# Nanobody variants at a loop-rich surface of an Acidihalobacter LysM protein

The surface that the binder covers on its target, a LysM domain-containing protein from Acidihalobacter, is built mostly from loops. It mixes aromatic and aliphatic side chains with polar groups, offering both nonpolar packing and hydrogen bonds. The binder is a nanobody (VHH) of 121 residues, whose framework carries the variable loops CDR1, CDR2 and CDR3.

Target sequence: MLAALKRALPSTYTVVKGNTLWAISGKKKIYGNPYEWPLIYKANASKIHSPDLIFPGQIFTINRSMTRIQIDAAIYHAKHRGAWTLTQPTGSDLKYLHESASQFMQGK

Starting nanobody: QVQLQESGGGLVQPGGSLRLSCAASGFTLGDSYMTWVRQAPGEGREWVSVIDSKNGTTYYVDSVKGRFTIARDNVKNTLYLLMDSLKSDDTAVYYCAKIEPIGRGNADFYWGQGTQVTVSS

All structures and binding effects described here are computed predictions, not laboratory measurements. Residues are numbered sequentially along each chain, without an antibody numbering scheme. Each variant is made from, and compared with, the template, meaning the best design up to that point.

## Binder positions in CDR3 and CDR2

Phe109→Val replaces an aromatic ring near the end of the binder's CDR3 with a small branched side chain. The starting design cannot be placed reliably on the target, so the phenylalanine has no assignable partners. By the model's reckoning, the variant is a weaker binder than the template. Its placement is also uncertain, leaving lost nonpolar surface as only a possible cause.

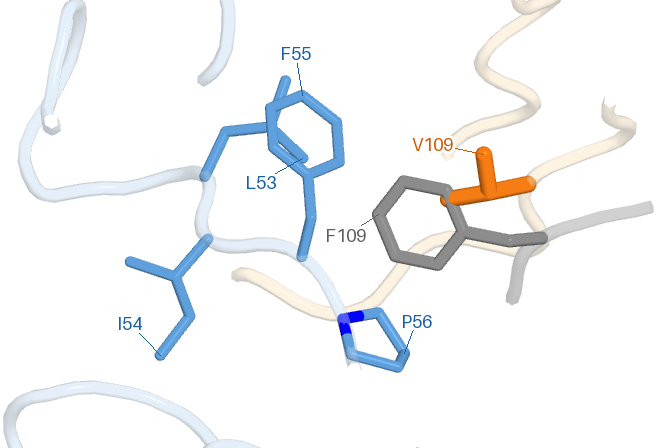
Binder edit Phe109→Val, with the old side chain in gray, the new one in orange, and target Leu53, Ile54, Phe55 and Pro56 in blue. Throughout, dashed lines are the polar contacts of just the one model drawn; the description keeps to bonds found in a majority of the models.

Asp52→Asn, in the binder's CDR2, removes a negative charge while keeping nearly the same shape; the aspartate's contacts are undefined. After this edit, the binder is predicted to hold the target more loosely than the template does. No dependable complex emerges, although the similarity of the two residues suggests that the carboxylate itself is useful.

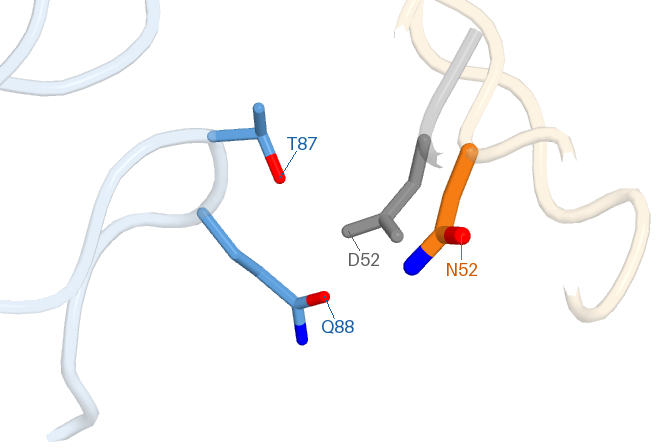
Binder edit Asp52→Asn, shown with target Thr87 and Gln88.

Arg104→Trp/Phe109→Trp puts large indole rings at two CDR3 positions whose partners are unresolved. In the prediction, this variant behaves as a compromised binder relative to the template. It has no settled position on the target, and the loss cannot be assigned to either tryptophan.

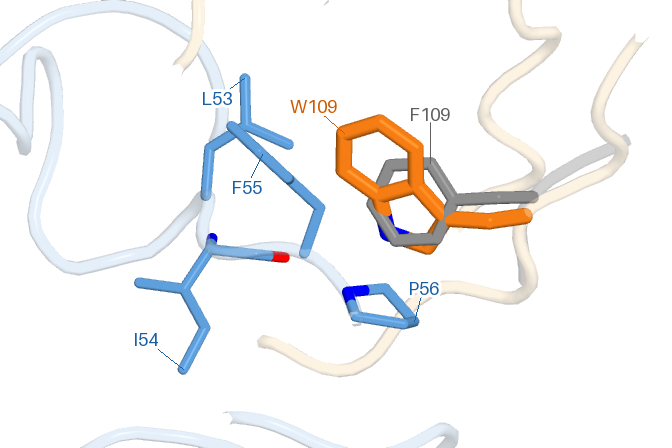
Binder edit Phe109→Trp, shown with target Leu53, Ile54, Phe55 and Pro56.

Asp52→Phe exchanges the CDR2 aspartate, still without known contacts, for a bulky hydrophobic ring. The model suggests that this edit hinders recognition of the target. There is no reliable geometry to explain why, but the results for both an amide and a ring point to a preference for the small acidic residue.

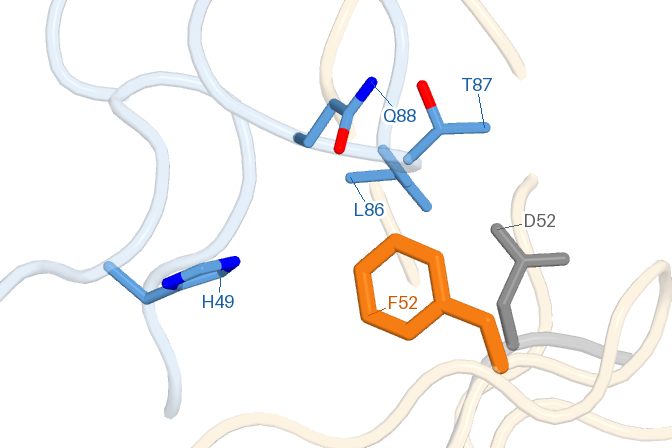
Binder edit Asp52→Phe, shown with target His49, Leu86, Thr87 and Gln88.

Phe109→Ile keeps this CDR3 position hydrophobic while removing the ring, whose partners remain undefined. The edit weakens predicted affinity for the target, so the starting design stays the template. The binding mode is again unresolved. Valine and isoleucine both branch next to the backbone, and neither may be able to stand in for a flat aromatic face.

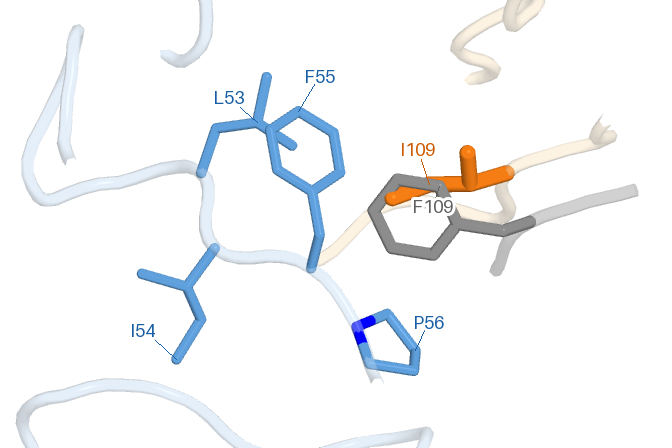
Binder edit Phe109→Ile, shown with target Leu53, Ile54, Phe55 and Pro56.

Arg104→Pro replaces a long, flexible, positively charged CDR3 residue of unknown contacts with a compact ring. When binding is computed, the result is a large gain over the template, and the edit is carried forward. The nanobody now takes up a well-defined position, with its Pro104 resting against target Trp22 and Trp84. Proline often packs well on aromatic faces, and because it restricts backbone rotation it may also hold CDR3 in a shape that suits the target.

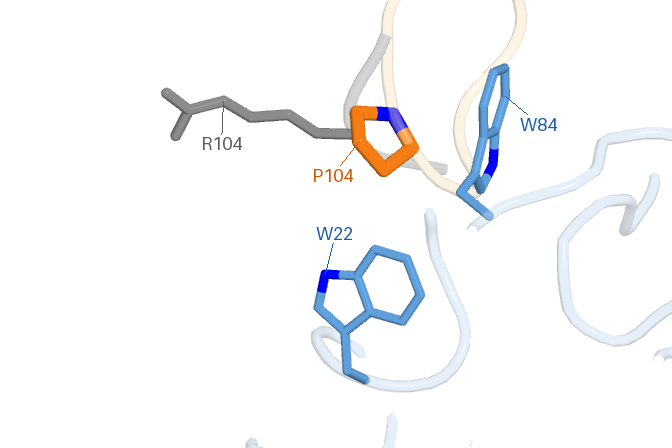
Binder edit Arg104→Pro, shown with target Trp22 and Trp84.

## CDR3 and the region around the target's tryptophans

Gly105→Met/Phe109→Ile alters two parts of CDR3. In the template, binder Gly105 grazes target Asn19, Thr20, Trp22, Asp52 and Trp84, while binder Phe109 lies against target Leu53, Phe55 and Pro56. By the model's reckoning, the variant is a far weaker binder than the template, and it no longer has a defined position. Isoleucine was already unfavorable alone in the starting design. Methionine may add crowding where the loop runs close to the target, but its share is not isolated.

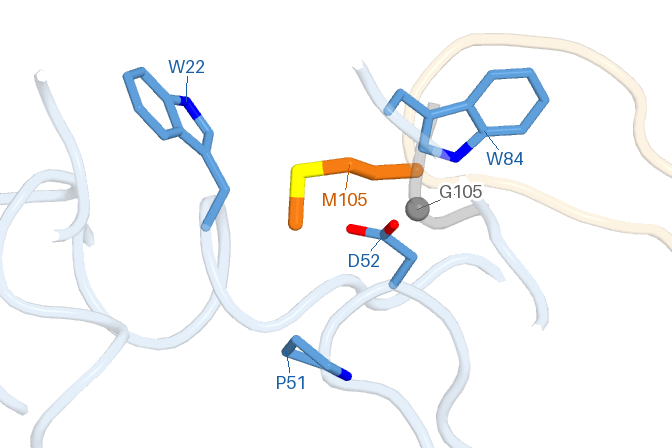
Binder edit Gly105→Met, shown with target Trp22, Pro51, Asp52 and Trp84.

Gly103→Phe/Pro104→Met enlarges adjacent CDR3 residues: a glycine in light contact with target Trp84, and the proline that meets target Trp22 and Trp84. After these edits, the binder is expected to hold the target far more loosely than the template does. New contacts cannot be assigned. Glycine permits unusual backbone angles and proline limits them, so replacing both plausibly disturbs the bend of the loop.

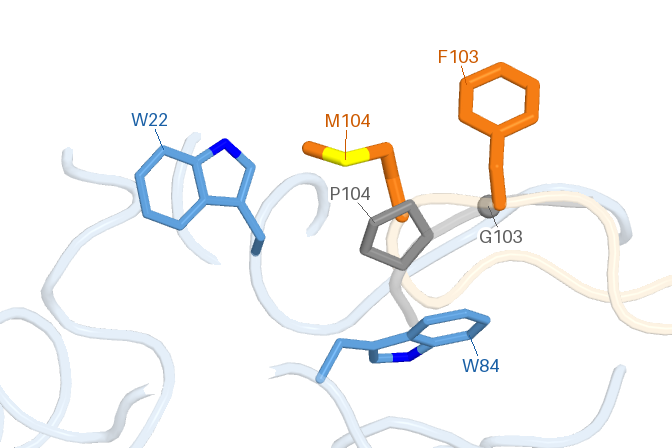
Binder edits Gly103→Phe/Pro104→Met, shown with target Trp22 and Trp84.

Pro104→Glu/Asn106→Pro in effect moves the proline along CDR3. The original proline touches target Trp22 and Trp84, and the asparagine touches target Thr20. The modelled variant behaves as a severely compromised binder, with no trustworthy placement. A charge beside the tryptophans, a backbone restraint at a different point, or both could be responsible.

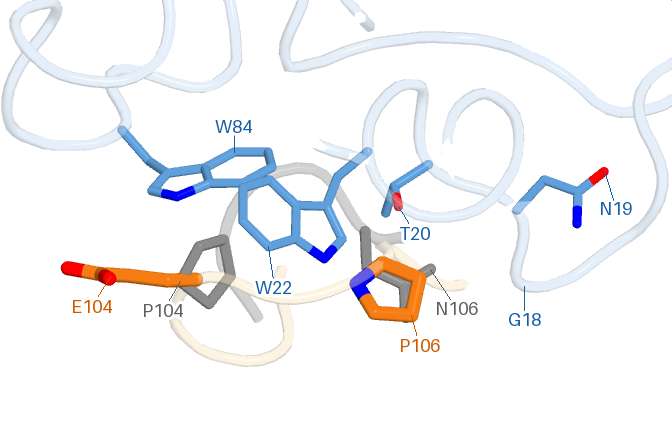
Binder edits Pro104→Glu/Asn106→Pro, shown with target Gly18, Asn19, Thr20, Trp22 and Trp84.

## The variable loops facing target Thr20, His49, Leu53 and Thr87

Thr58→Ala/Tyr59→Ser shortens two CDR2 side chains. The threonine has no consistent target partner, whereas the tyrosine lies against target His49, Thr87 and Gln88 and hydrogen-bonds to that glutamine. The model suggests that the pair enhances recognition of the target, and both edits enter the template.

Binder Ser59 hydrogen-bonds to target His49 and Gln88 and still packs against the histidine, while binder Ala58 makes no lasting contact. Elsewhere, binder Val50 now meets target Thr87, and binder Trp111 meets target Phe55. A shorter hydroxyl-bearing side chain may let the nanobody settle closer, although the two edits are not tested separately.

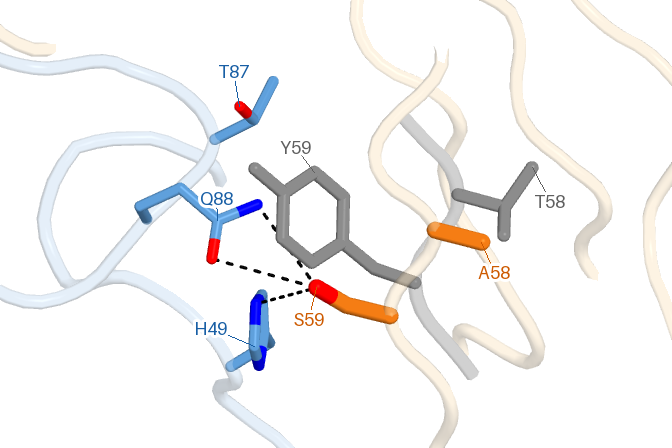
Binder edits Thr58→Ala/Tyr59→Ser, shown with target His49, Thr87 and Gln88.

Ile99→Asn places a polar amide at the start of CDR3, where the isoleucine contacts target Leu53. The edit greatly weakens predicted affinity, and the arrangement of the complex becomes uncertain. A likely reason is that asparagine is costly to strip of water, and a leucine side chain offers it no hydrogen bond in return.

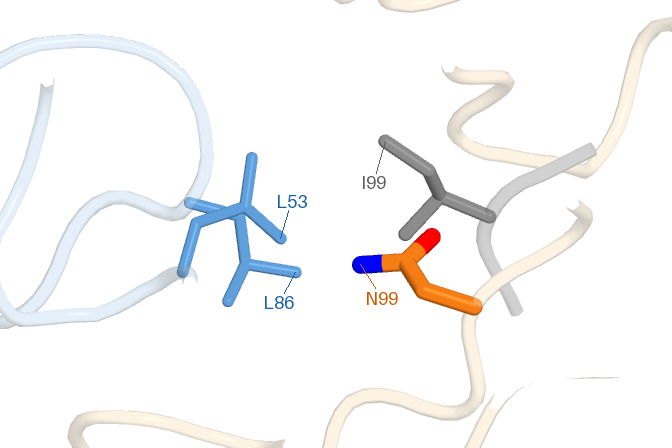
Binder edit Ile99→Asn, shown with target Leu53 and Leu86.

Asn106→Ile makes the opposite chemical exchange at the CDR3 residue that rests on target Thr20. Computed binding shows a large loss relative to the template. The isoleucine still reaches target Thr20, but binder Trp111 loses its contact with target Phe55. The branched side chain may change the loop's conformation enough to affect packing some distance away.

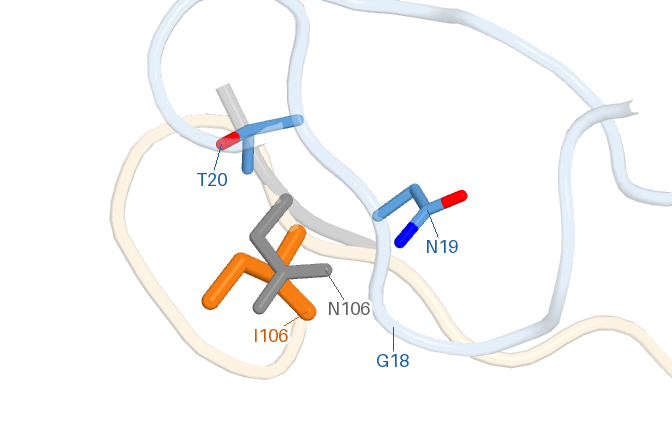
Binder edit Asn106→Ile, shown with target Gly18, Asn19 and Thr20.

Val50→Ala trims the CDR2 side chain that sits against target Thr87. By the model's reckoning, this variant binds much more weakly than the template. It cannot be positioned reliably, which suggests that the valine's methyl groups fill space needed to support the interface or the neighboring binder residues.

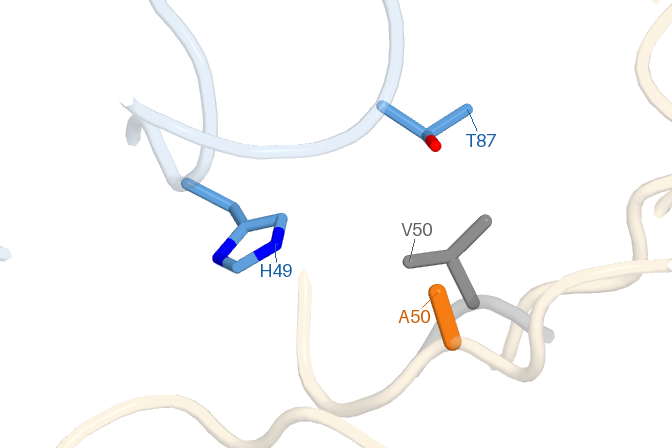
Binder edit Val50→Ala, shown with target His49 and Thr87.

Tyr33→Asp puts a short acidic residue in CDR1, in place of a ring that contacts target Leu86 and Thr87. After this edit, the binder is predicted to hold the target far more tightly than the template does, and the variant becomes the new template. Binder Asp33 touches only target Thr87, so the contacts do not explain the gain. Relief of crowding and more favorable electrostatics are both possible.

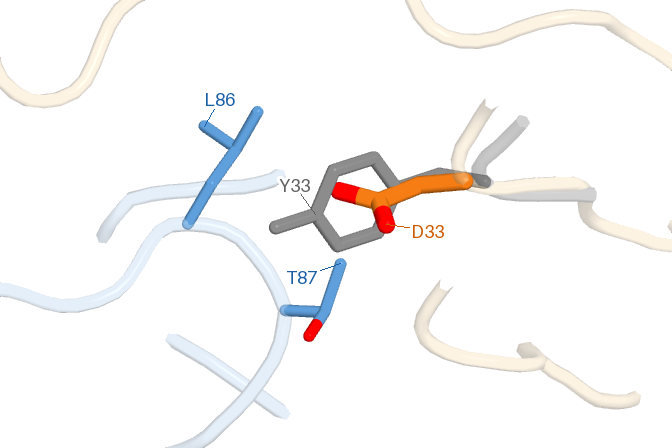
Binder edit Tyr33→Asp, shown with target Leu86 and Thr87.

## CDR3 and the target's nonpolar side chains

Pro101→Gln/Ala107→Leu enlarges two CDR3 residues that both lie against target Leu86. In the calculation, this variant behaves as a much poorer binder than the template. Binder Gln101 only brushes that leucine, binder Leu107 contacts target Leu53 and Leu86, and binder Asn106 separates from target Thr20. Lost rigidity, added bulk or both may displace the loop.

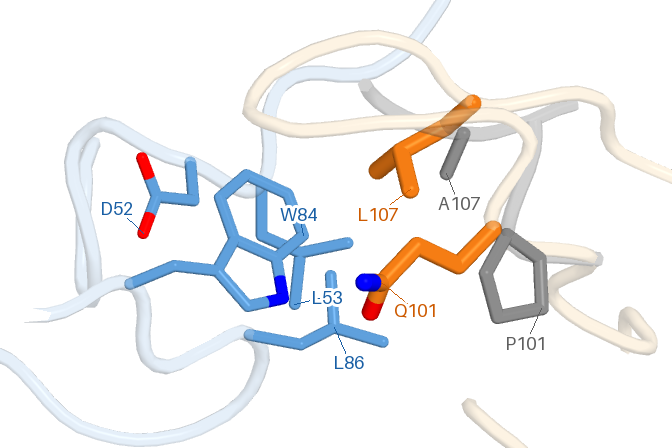
Binder edits Pro101→Gln/Ala107→Leu, shown with target Asp52, Leu53, Trp84 and Leu86.

Ala107→Leu alone changes the alanine next to target Leu86 and leaves binder Pro101 in place. The model suggests that it hinders recognition of the target, though less severely than the double edit. The leucine reaches target Leu53, Trp84 and Leu86, but binder Pro101, Pro104 and Asn106 lose their respective contacts with target Leu86, Trp84 and Thr20. The larger side chain appears to make its own contacts by pushing the rest of CDR3 away.

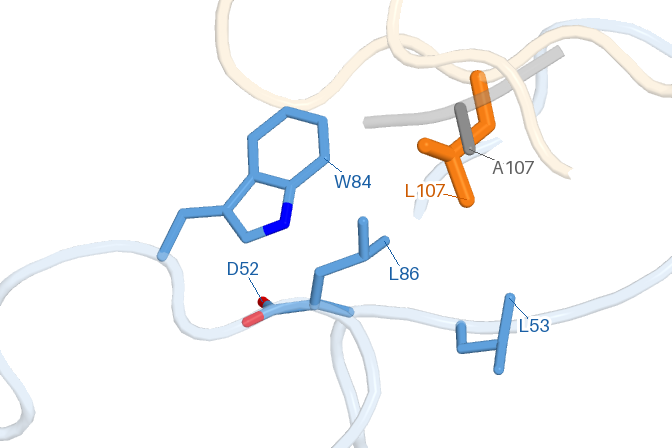
Binder edit Ala107→Leu, shown with target Asp52, Leu53, Trp84 and Leu86.

Pro104→Trp substitutes a large aromatic residue for the CDR3 proline, which in the current template rests on target Trp84 alone. The edit lowers expected affinity for the target. The new tryptophan keeps that contact, and binder Asn106 gains a hydrogen bond to the backbone of target Gly18. These contacts do not account for the loss, which fits the inference that proline contributes through loop shape.

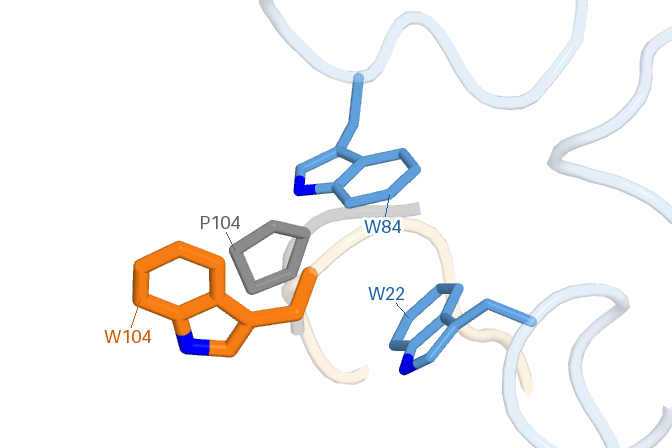
Binder edit Pro104→Trp, shown with target Trp22 and Trp84.

Phe109→Asn introduces a small polar residue where the CDR3 ring spans target Leu53, Phe55 and Pro56. When binding is modelled, the result is a large loss relative to the template. The asparagine retains contact only with target Phe55, and is probably too short and too polar to cover this hydrophobic patch.

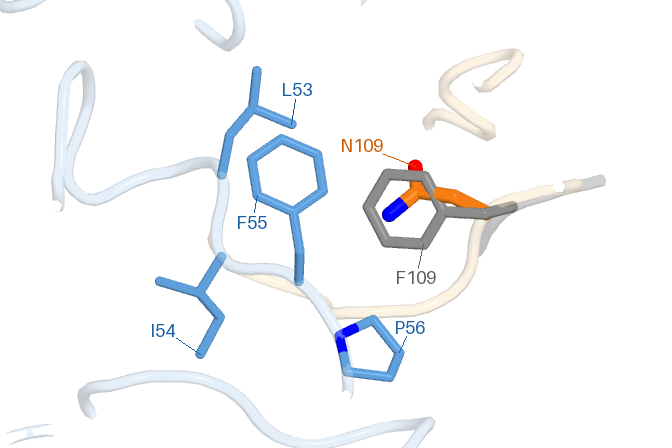
Binder edit Phe109→Asn, shown with target Leu53, Ile54, Phe55 and Pro56.

## The interface as a whole

The best design in the series carries Tyr33→Asp/Thr58→Ala/Tyr59→Ser/Arg104→Pro. It is predicted to bind far better than the starting nanobody, and its interface is modelled with confidence.

Final nanobody: QVQLQESGGGLVQPGGSLRLSCAASGFTLGDSDMTWVRQAPGEGREWVSVIDSKNGTASYVDSVKGRFTIARDNVKNTLYLLMDSLKSDDTAVYYCAKIEPIGPGNADFYWGQGTQVTVSS

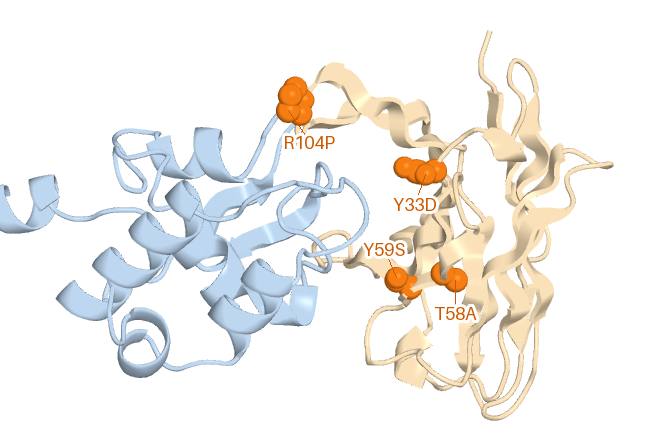
The final complex, with the target in pale blue, the binder in pale orange, and the side chains that differ from the start as orange spheres.

The predictions favor a binder that covers target Leu53, Phe55 and Pro56 with nonpolar side chains. Binder Ile99 and Phe109 serve here, and phenylalanine is preferred at 109 over smaller aliphatic or polar residues. Binder Thr35 and the framework residues Val37, Trp47 and Trp111 also gather around target Phe55, while binder Arg45 forms a backbone-to-backbone hydrogen bond with target Gly57. No variant tests these supporting positions.

Along target Thr20, Trp84 and Leu86, the predictions favor compact CDR3 residues: proline at 104, asparagine at 106 and alanine at 107. Keeping binder Pro101, Gly103 and Gly105 is also consistent with the results, although each is changed only together with another residue.

Near target His49, Thr87 and Gln88, the preference is for short polar side chains around a retained binder Val50. These are binder Asp33, Asp52, which hydrogen-bonds to target Thr87 in the final complex, and Ser59, assessed only alongside Ala58.

The predictions disfavor amides at binder positions 99 and 109, trimming Val50, and adding bulk to the middle of CDR3. Even where a larger side chain adds contacts, the modelled complex fares better with the compact residues that appear to preserve the loop's fit.